# A nanobody against an ASCH domain

The target is an ASCH domain-containing protein from the Terrabacteria group, and the binder is a 118-residue nanobody.

Target sequence: MVAINFKAQFADAVASGKKRQTIRKRSKKTPSPGQTLQLYTGQRTKSSRLLKEMTCLTVQDVVITDDSLIDELVLTLDGKRSLFTEARAIALADGFDSLASMRDFFKDLYGLPFEGVLIRW

Starting nanobody: QVQLQESGGGLVQAGGSLRLSCAASAASLSDYVMGWYRQAPGKERAAAAAALPNGTTFAADSVKGRFTISRDNAKNTVYLQMNSLKPEDTAVYYCAAFHLYRGLEYYWGQGTQVTVSS

A model of the two together, with the target as the first chain:
């Protein structure tokens, strides 16, 4: 079992099943395919609640880069560079309004380039 | 565009076995994960097993050792061998496909009912 916490802005989409993926830093707690995921919001607060239990489906390597030479976001999954439309679809599926909002979110929290995993359930 | 059609569901006694089949109609599935989801009454649809394009397979913890997924790329078909069936395995089983490198589209079959009686 692997616990994953979601910010309040994503909690409703996770609970409804609209959001079936998340992008995270790689860690000792990174799930493996087939493991049970416990999806929480408000973890480490009085408001902690379990949103869903789901099965981890895939875990893909992800790199998010802000390529200043071409002034575009570059997203790579398992070493494959995404087309713009694919990267935009990934951002929307992850619960962002746009590719730019996903870039800004990861840039502000972690800095770019960001290396991590795309977890789907 | 992927169209999926399941077959092989039915009624089976606890301890029994079933084999589900899913035929896919598509030009190419080379970058697609093929899998089986299930939805029991009053529960969420969740992955039971999946097969990656590279031949890697896995099953959910709840069915490991009992369910085996296999994939025949020549026939565009994925199979779920279900052994040692239990009443809690009763669900509608859906074949699913999604692209590893695209973020939005899961393709779903219509579902096939599996009922495990005690």

Numbering is sequential along each chain. CDR3 lies across the target's R120 strand, reaching the K80 loop and the helix carrying E86, A89 and A93. CDR2 rests against target P33 and L57, while framework residues meet target G34, K52 and T55.

All structures and binding changes here come from a prediction model, not from measurement. Each candidate is built on, and compared with, the best design so far, called the template.

## The CDR2 and CDR1 contacts

We begin with F58G, which removes a CDR2 ring lying against target P33 and L57. With it in place, predicted binding falls sharply. The model finds no convincing way to dock the nanobody, probably because glycine leaves this hydrophobic patch uncovered.

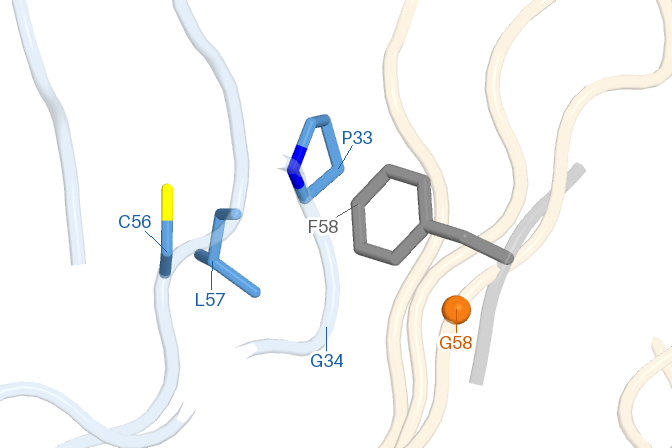
F58G near target P33 and L57, with the old side chain gray, the new one orange and target residues blue. Each close-up shows one of several predicted models, with close polar atoms joined by dashes; the description keeps to bonds found in a majority of the models.

D31P replaces a CDR1 aspartate that forms a salt bridge with target K80. This candidate shows essentially no change in predicted affinity, and the template stays. Proline makes no lasting contact, while binder L100 now touches target T58. The salt bridge appears dispensable.

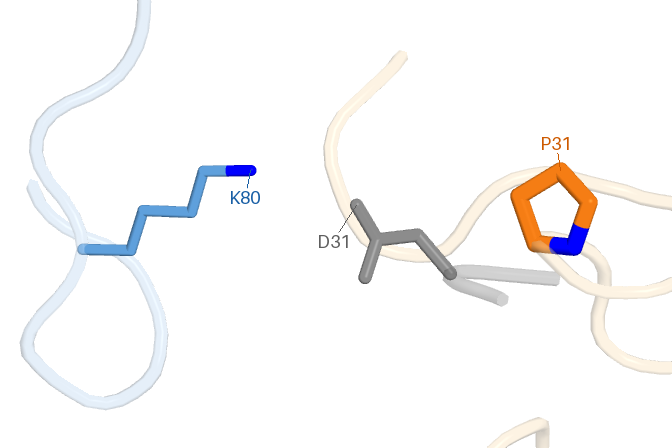
D31P beside target K80.

## CDR3 and the surrounding patches

Y101R changes a CDR3 tyrosine resting on target L77 and K80. With the arginine, predicted affinity rises, and this candidate becomes the template. R101 hydrogen-bonds to target S82 and the backbone of L77, K80 and R81, and forms a salt bridge with E86. This network seems to outweigh both the nearby positive charge of K80 and the loss of the salt bridges made by binder D31 and R102.

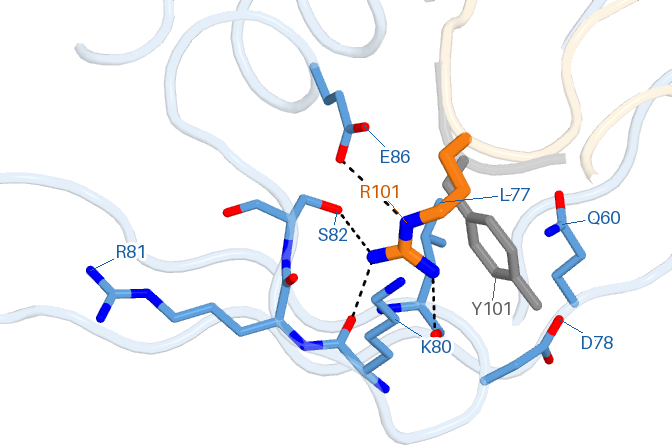
Y101R among target L77, K80, R81, S82 and E86.

Y106R replaces a CDR3 tyrosine that leans on target R20. The substitution severely compromises predicted affinity. No reliable complex emerges, plausibly because it sets one positive charge against another.

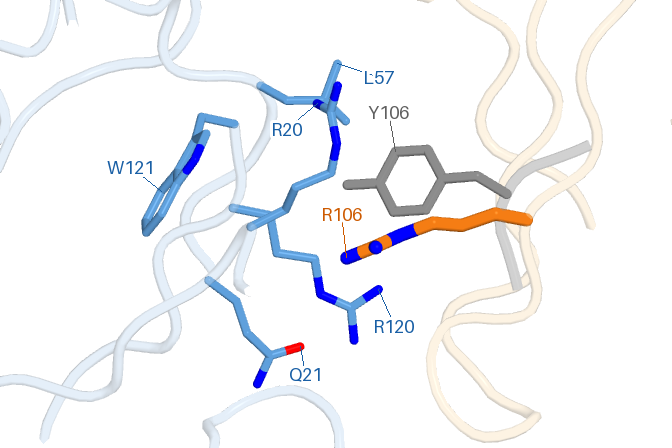
Y106R near target R20 and W121, laid onto the template's pose.

R101F/L104F alters both the new arginine, with its polar network, and a leucine lying on A89, L92 and A93 of the target helix. The predicted change in binding is a decrease. F101 rests on L77 and K80 but offers no side-chain hydrogen bonds, and F104 reaches only A89. Either could be responsible.

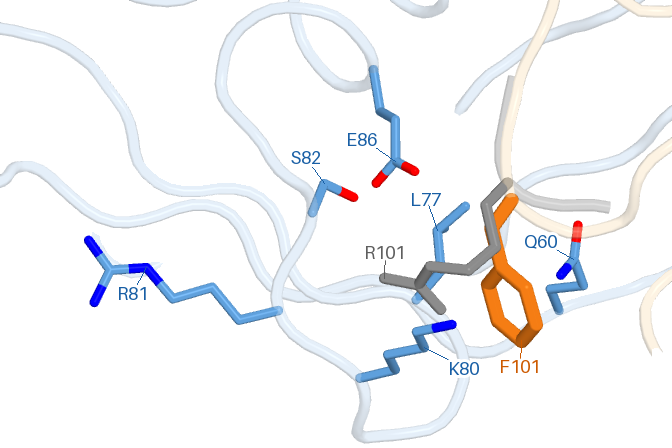
R101F near target L77, K80, S82 and E86.

F58G/Y106R combines two earlier substitutions, removing the rings that contact target P33, G34 and L57 on one side and R20 on the other. With both in place, modelled binding falls steeply. The docking is again uncertain, as it is with each alone.

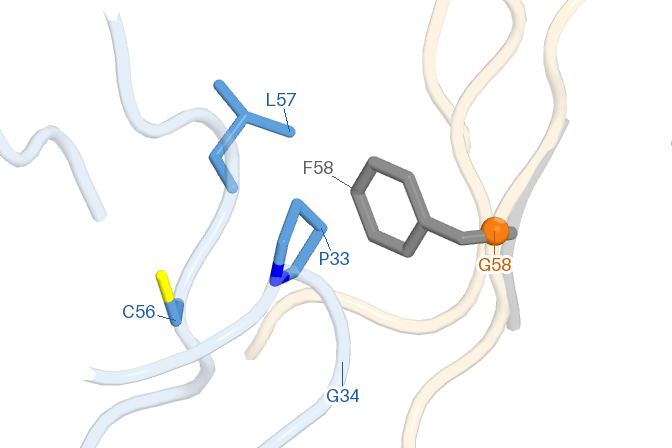
F58G near target P33 and L57, laid onto the template's pose.

R101F/L104G again gives up the arginine's network around target S82 and E86, and this time strips away the leucine covering the helix. The candidate shows a large loss in predicted affinity and has no dependable pose. It differs from the milder R101F/L104F only at 104, suggesting that the helix needs a side chain against it.

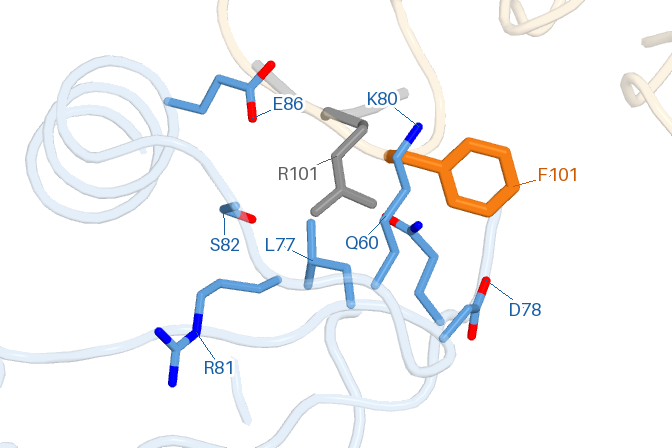
R101F beside target K80, S82 and E86.

L104R changes only the leucine on target A89, L92 and A93. Here the computed affinity falls. Arginine still reaches L92 and A93 but loses A89, and its charged tip is probably a poor match for this nonpolar surface.

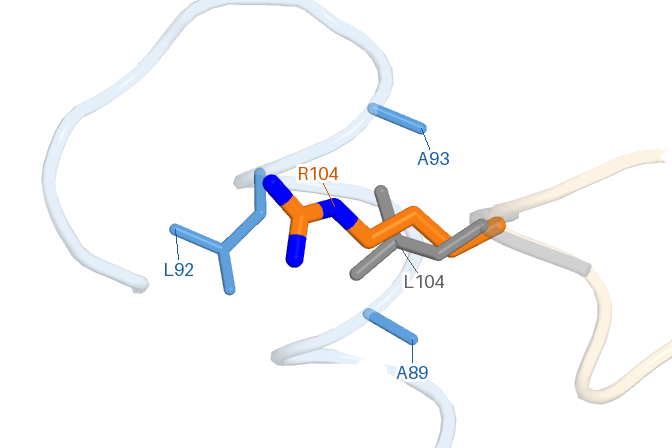
L104R against target A89, L92 and A93.

H99D replaces a CDR3 histidine that shares a backbone hydrogen bond with target R120. The substitution weakens predicted binding, so the template still carries only Y101R. D99 merely grazes R120, and the hydrogen bonds from binder L100 to target Q60 and binder R101 to target L77 also go. Despite new contacts with target T58 and A89, the loop seems less well seated.

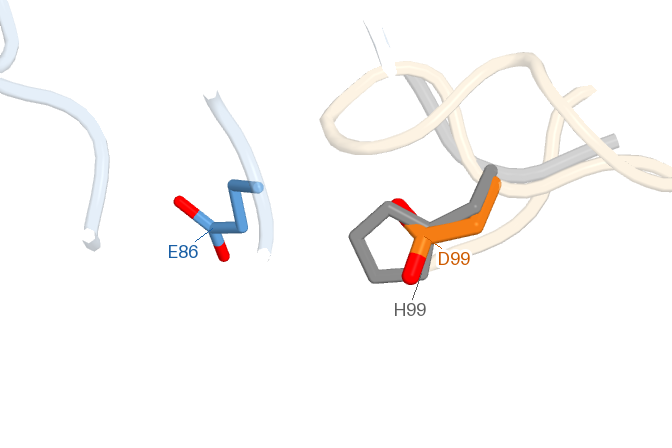
H99D near target E86.

## The L57 patch and the helix

F98I changes a CDR3 ring that lies on target L57 and R120. The predicted change is an increase in binding, and this becomes the template. Isoleucine keeps L57 and lets go of R120. A smaller hydrophobic side chain may fit more easily, though the contacts alone do not explain the gain.

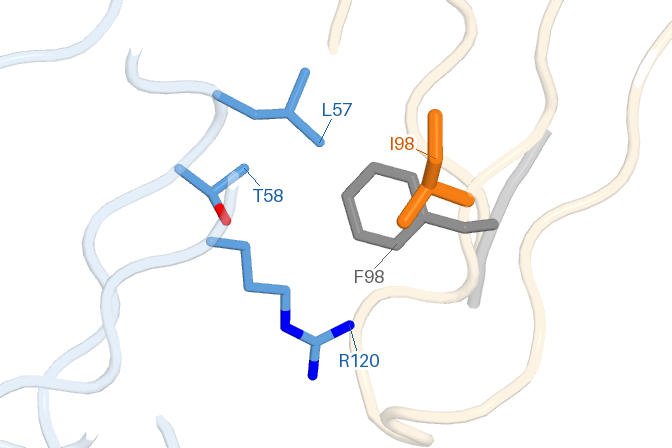
F98I near target L57, T58 and R120.

R102Y replaces a CDR3 arginine that rests on target E86 and shares a backbone hydrogen bond with R120. With tyrosine in place, predicted binding falls. Y102 keeps the backbone bond, covers T85, E86 and A89, and hydrogen-bonds to T85. These richer contacts do not account for the loss, although removing a positive charge near E86 might.

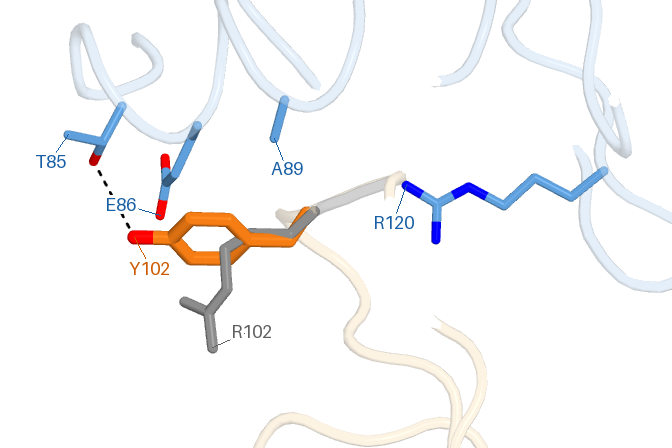
R102Y near target T85, E86, A89 and R120.

A59L enlarges a CDR2 alanine that only brushes target G34. This candidate shows a loss in computed affinity. Leucine gets no better purchase, and the backbone bond to target R120 moves from binder R102 to G103, hinting at a small shift in the pose.

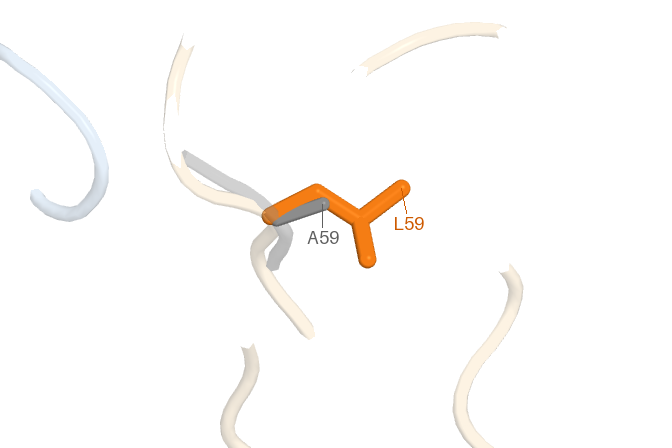
A59L, with no target residue close enough to draw.

F58L/R102Y pairs a leucine in place of the ring on target P33, G34 and L57 with tyrosine in place of the arginine on E86. With the pair, predicted affinity rises, and it becomes the template. L58 retains P33 and L57, and Y102 sits on the helix as before. Since R102Y alone loses ground on the same template, F58L makes the difference, perhaps through an easier fit. It is never tested without Y102, so the two may cooperate.

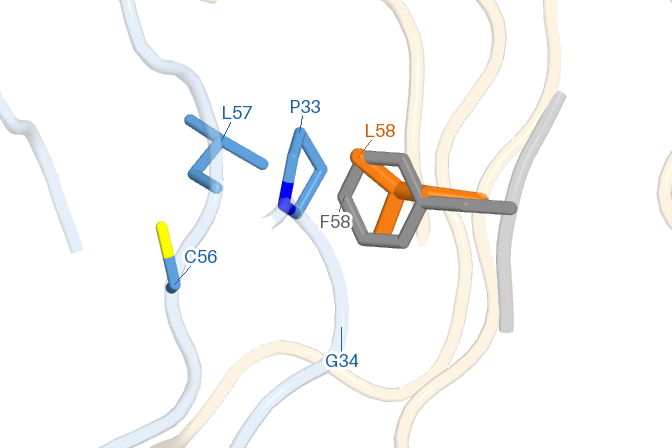
F58L against target P33, G34 and L57.

## CDR3 and its neighbouring loops

G103F puts a ring on a CDR3 glycine lying lightly against target Q21, A89, I90, A93 and R120. The substitution badly compromises predicted affinity. F103 rests on R120, but the hydrogen bonds from binder L100 to R120 and binder Y102 to T85 disappear, as does the contact of binder E44 with target M54. There is probably too little room between helix and strand.

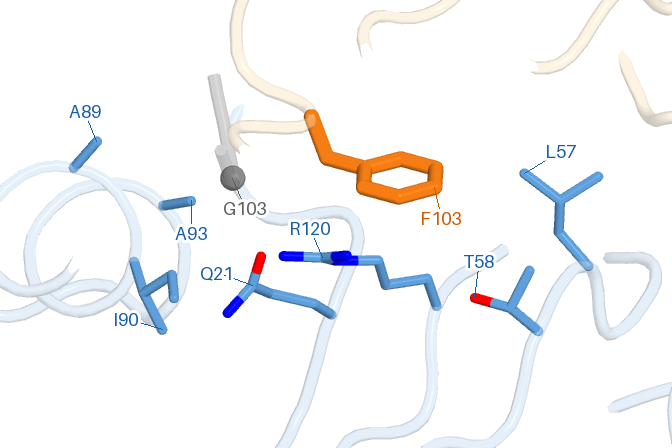
G103F among target Q21, A89, I90, A93 and R120.

V33W/Y102D enlarges a CDR1 valine that skims target L57 and T58, and replaces the tyrosine covering T85, E86 and A89. The predicted change is a large decrease, with no trustworthy pose. Tryptophan may crowd the strand and aspartate may repel E86, but their effects cannot be separated.

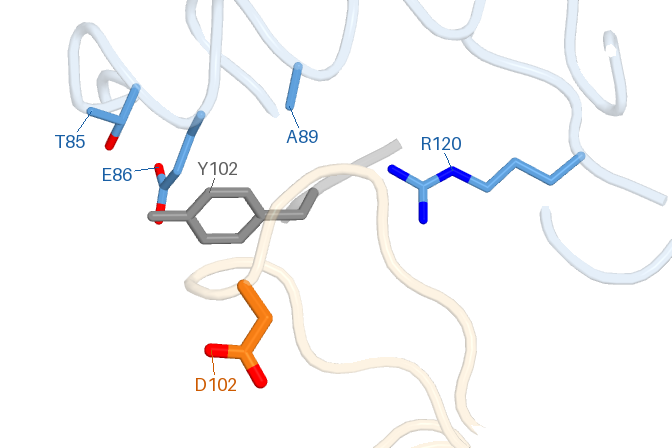
Y102D near target T85, E86 and A89, laid onto the template's pose.

L58F/Y106D restores the ring where leucine meets target P33 and L57, and replaces the tyrosine that rests on R20 and hydrogen-bonds to the W121 backbone. With both in place, predicted binding stays about level, and the template is kept. F58 regains G34, while D106 has no stable partner. Binder A60 and D61 add contacts with target T55, Q35 and T36, possibly offsetting losses at K52 and R120. Aspartate's tolerance here suggests that Y106R suffers from its charge more than from losing the ring.

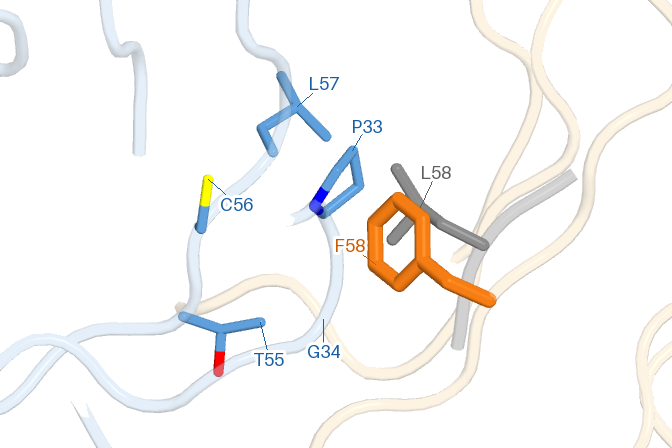
L58F near target P33, G34 and L57.

## What this target wants

The best design carries F58L/F98I/Y101R/R102Y. It is predicted to bind far better than the start, with a confidently modelled interface.

Final nanobody: QVQLQESGGGLVQAGGSLRLSCAASAASLSDYVMGWYRQAPGKERAAAAAALPNGTTLAADSVKGRFTISRDNAKNTVYLQMNSLKPEDTAVYYCAAIHLRYGLEYYWGQGTQVTVSS

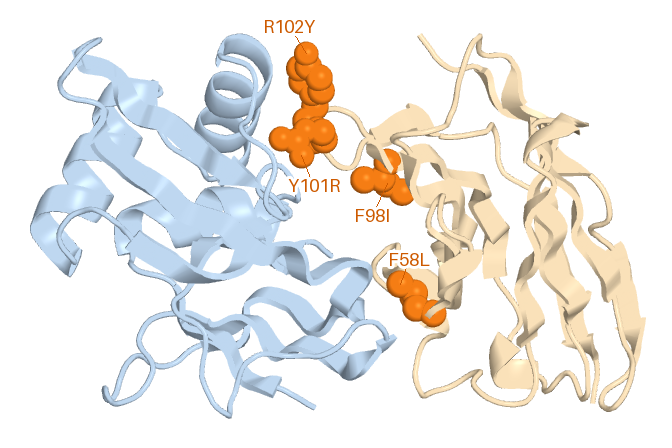
The final complex, with the target pale blue, the binder pale orange and the changed side chains as orange spheres.

The predictions favor medium-sized hydrophobic side chains at binder positions 58 and 98, covering target P33 and L57, and leucine at 104 against the helix. They favor arginine at 101, where it can bond to both the K80 loop and E86. Tyrosine at 102 suits the helix in the best design, but is supported only alongside L58.

Binder residues 99, 100 and 102 hold target R120 through backbone hydrogen bonds, and the models prefer keeping H99 and G103 in this loop. Framework Y37, E44, A47 and D61 also contact the target but are untested, whereas the D31 salt bridge looks expendable.

The predictions argue against glycine at 58 or 104, added bulk at 59 or 103, aspartate at 99, and arginine at 104 or beside target R20 at 106.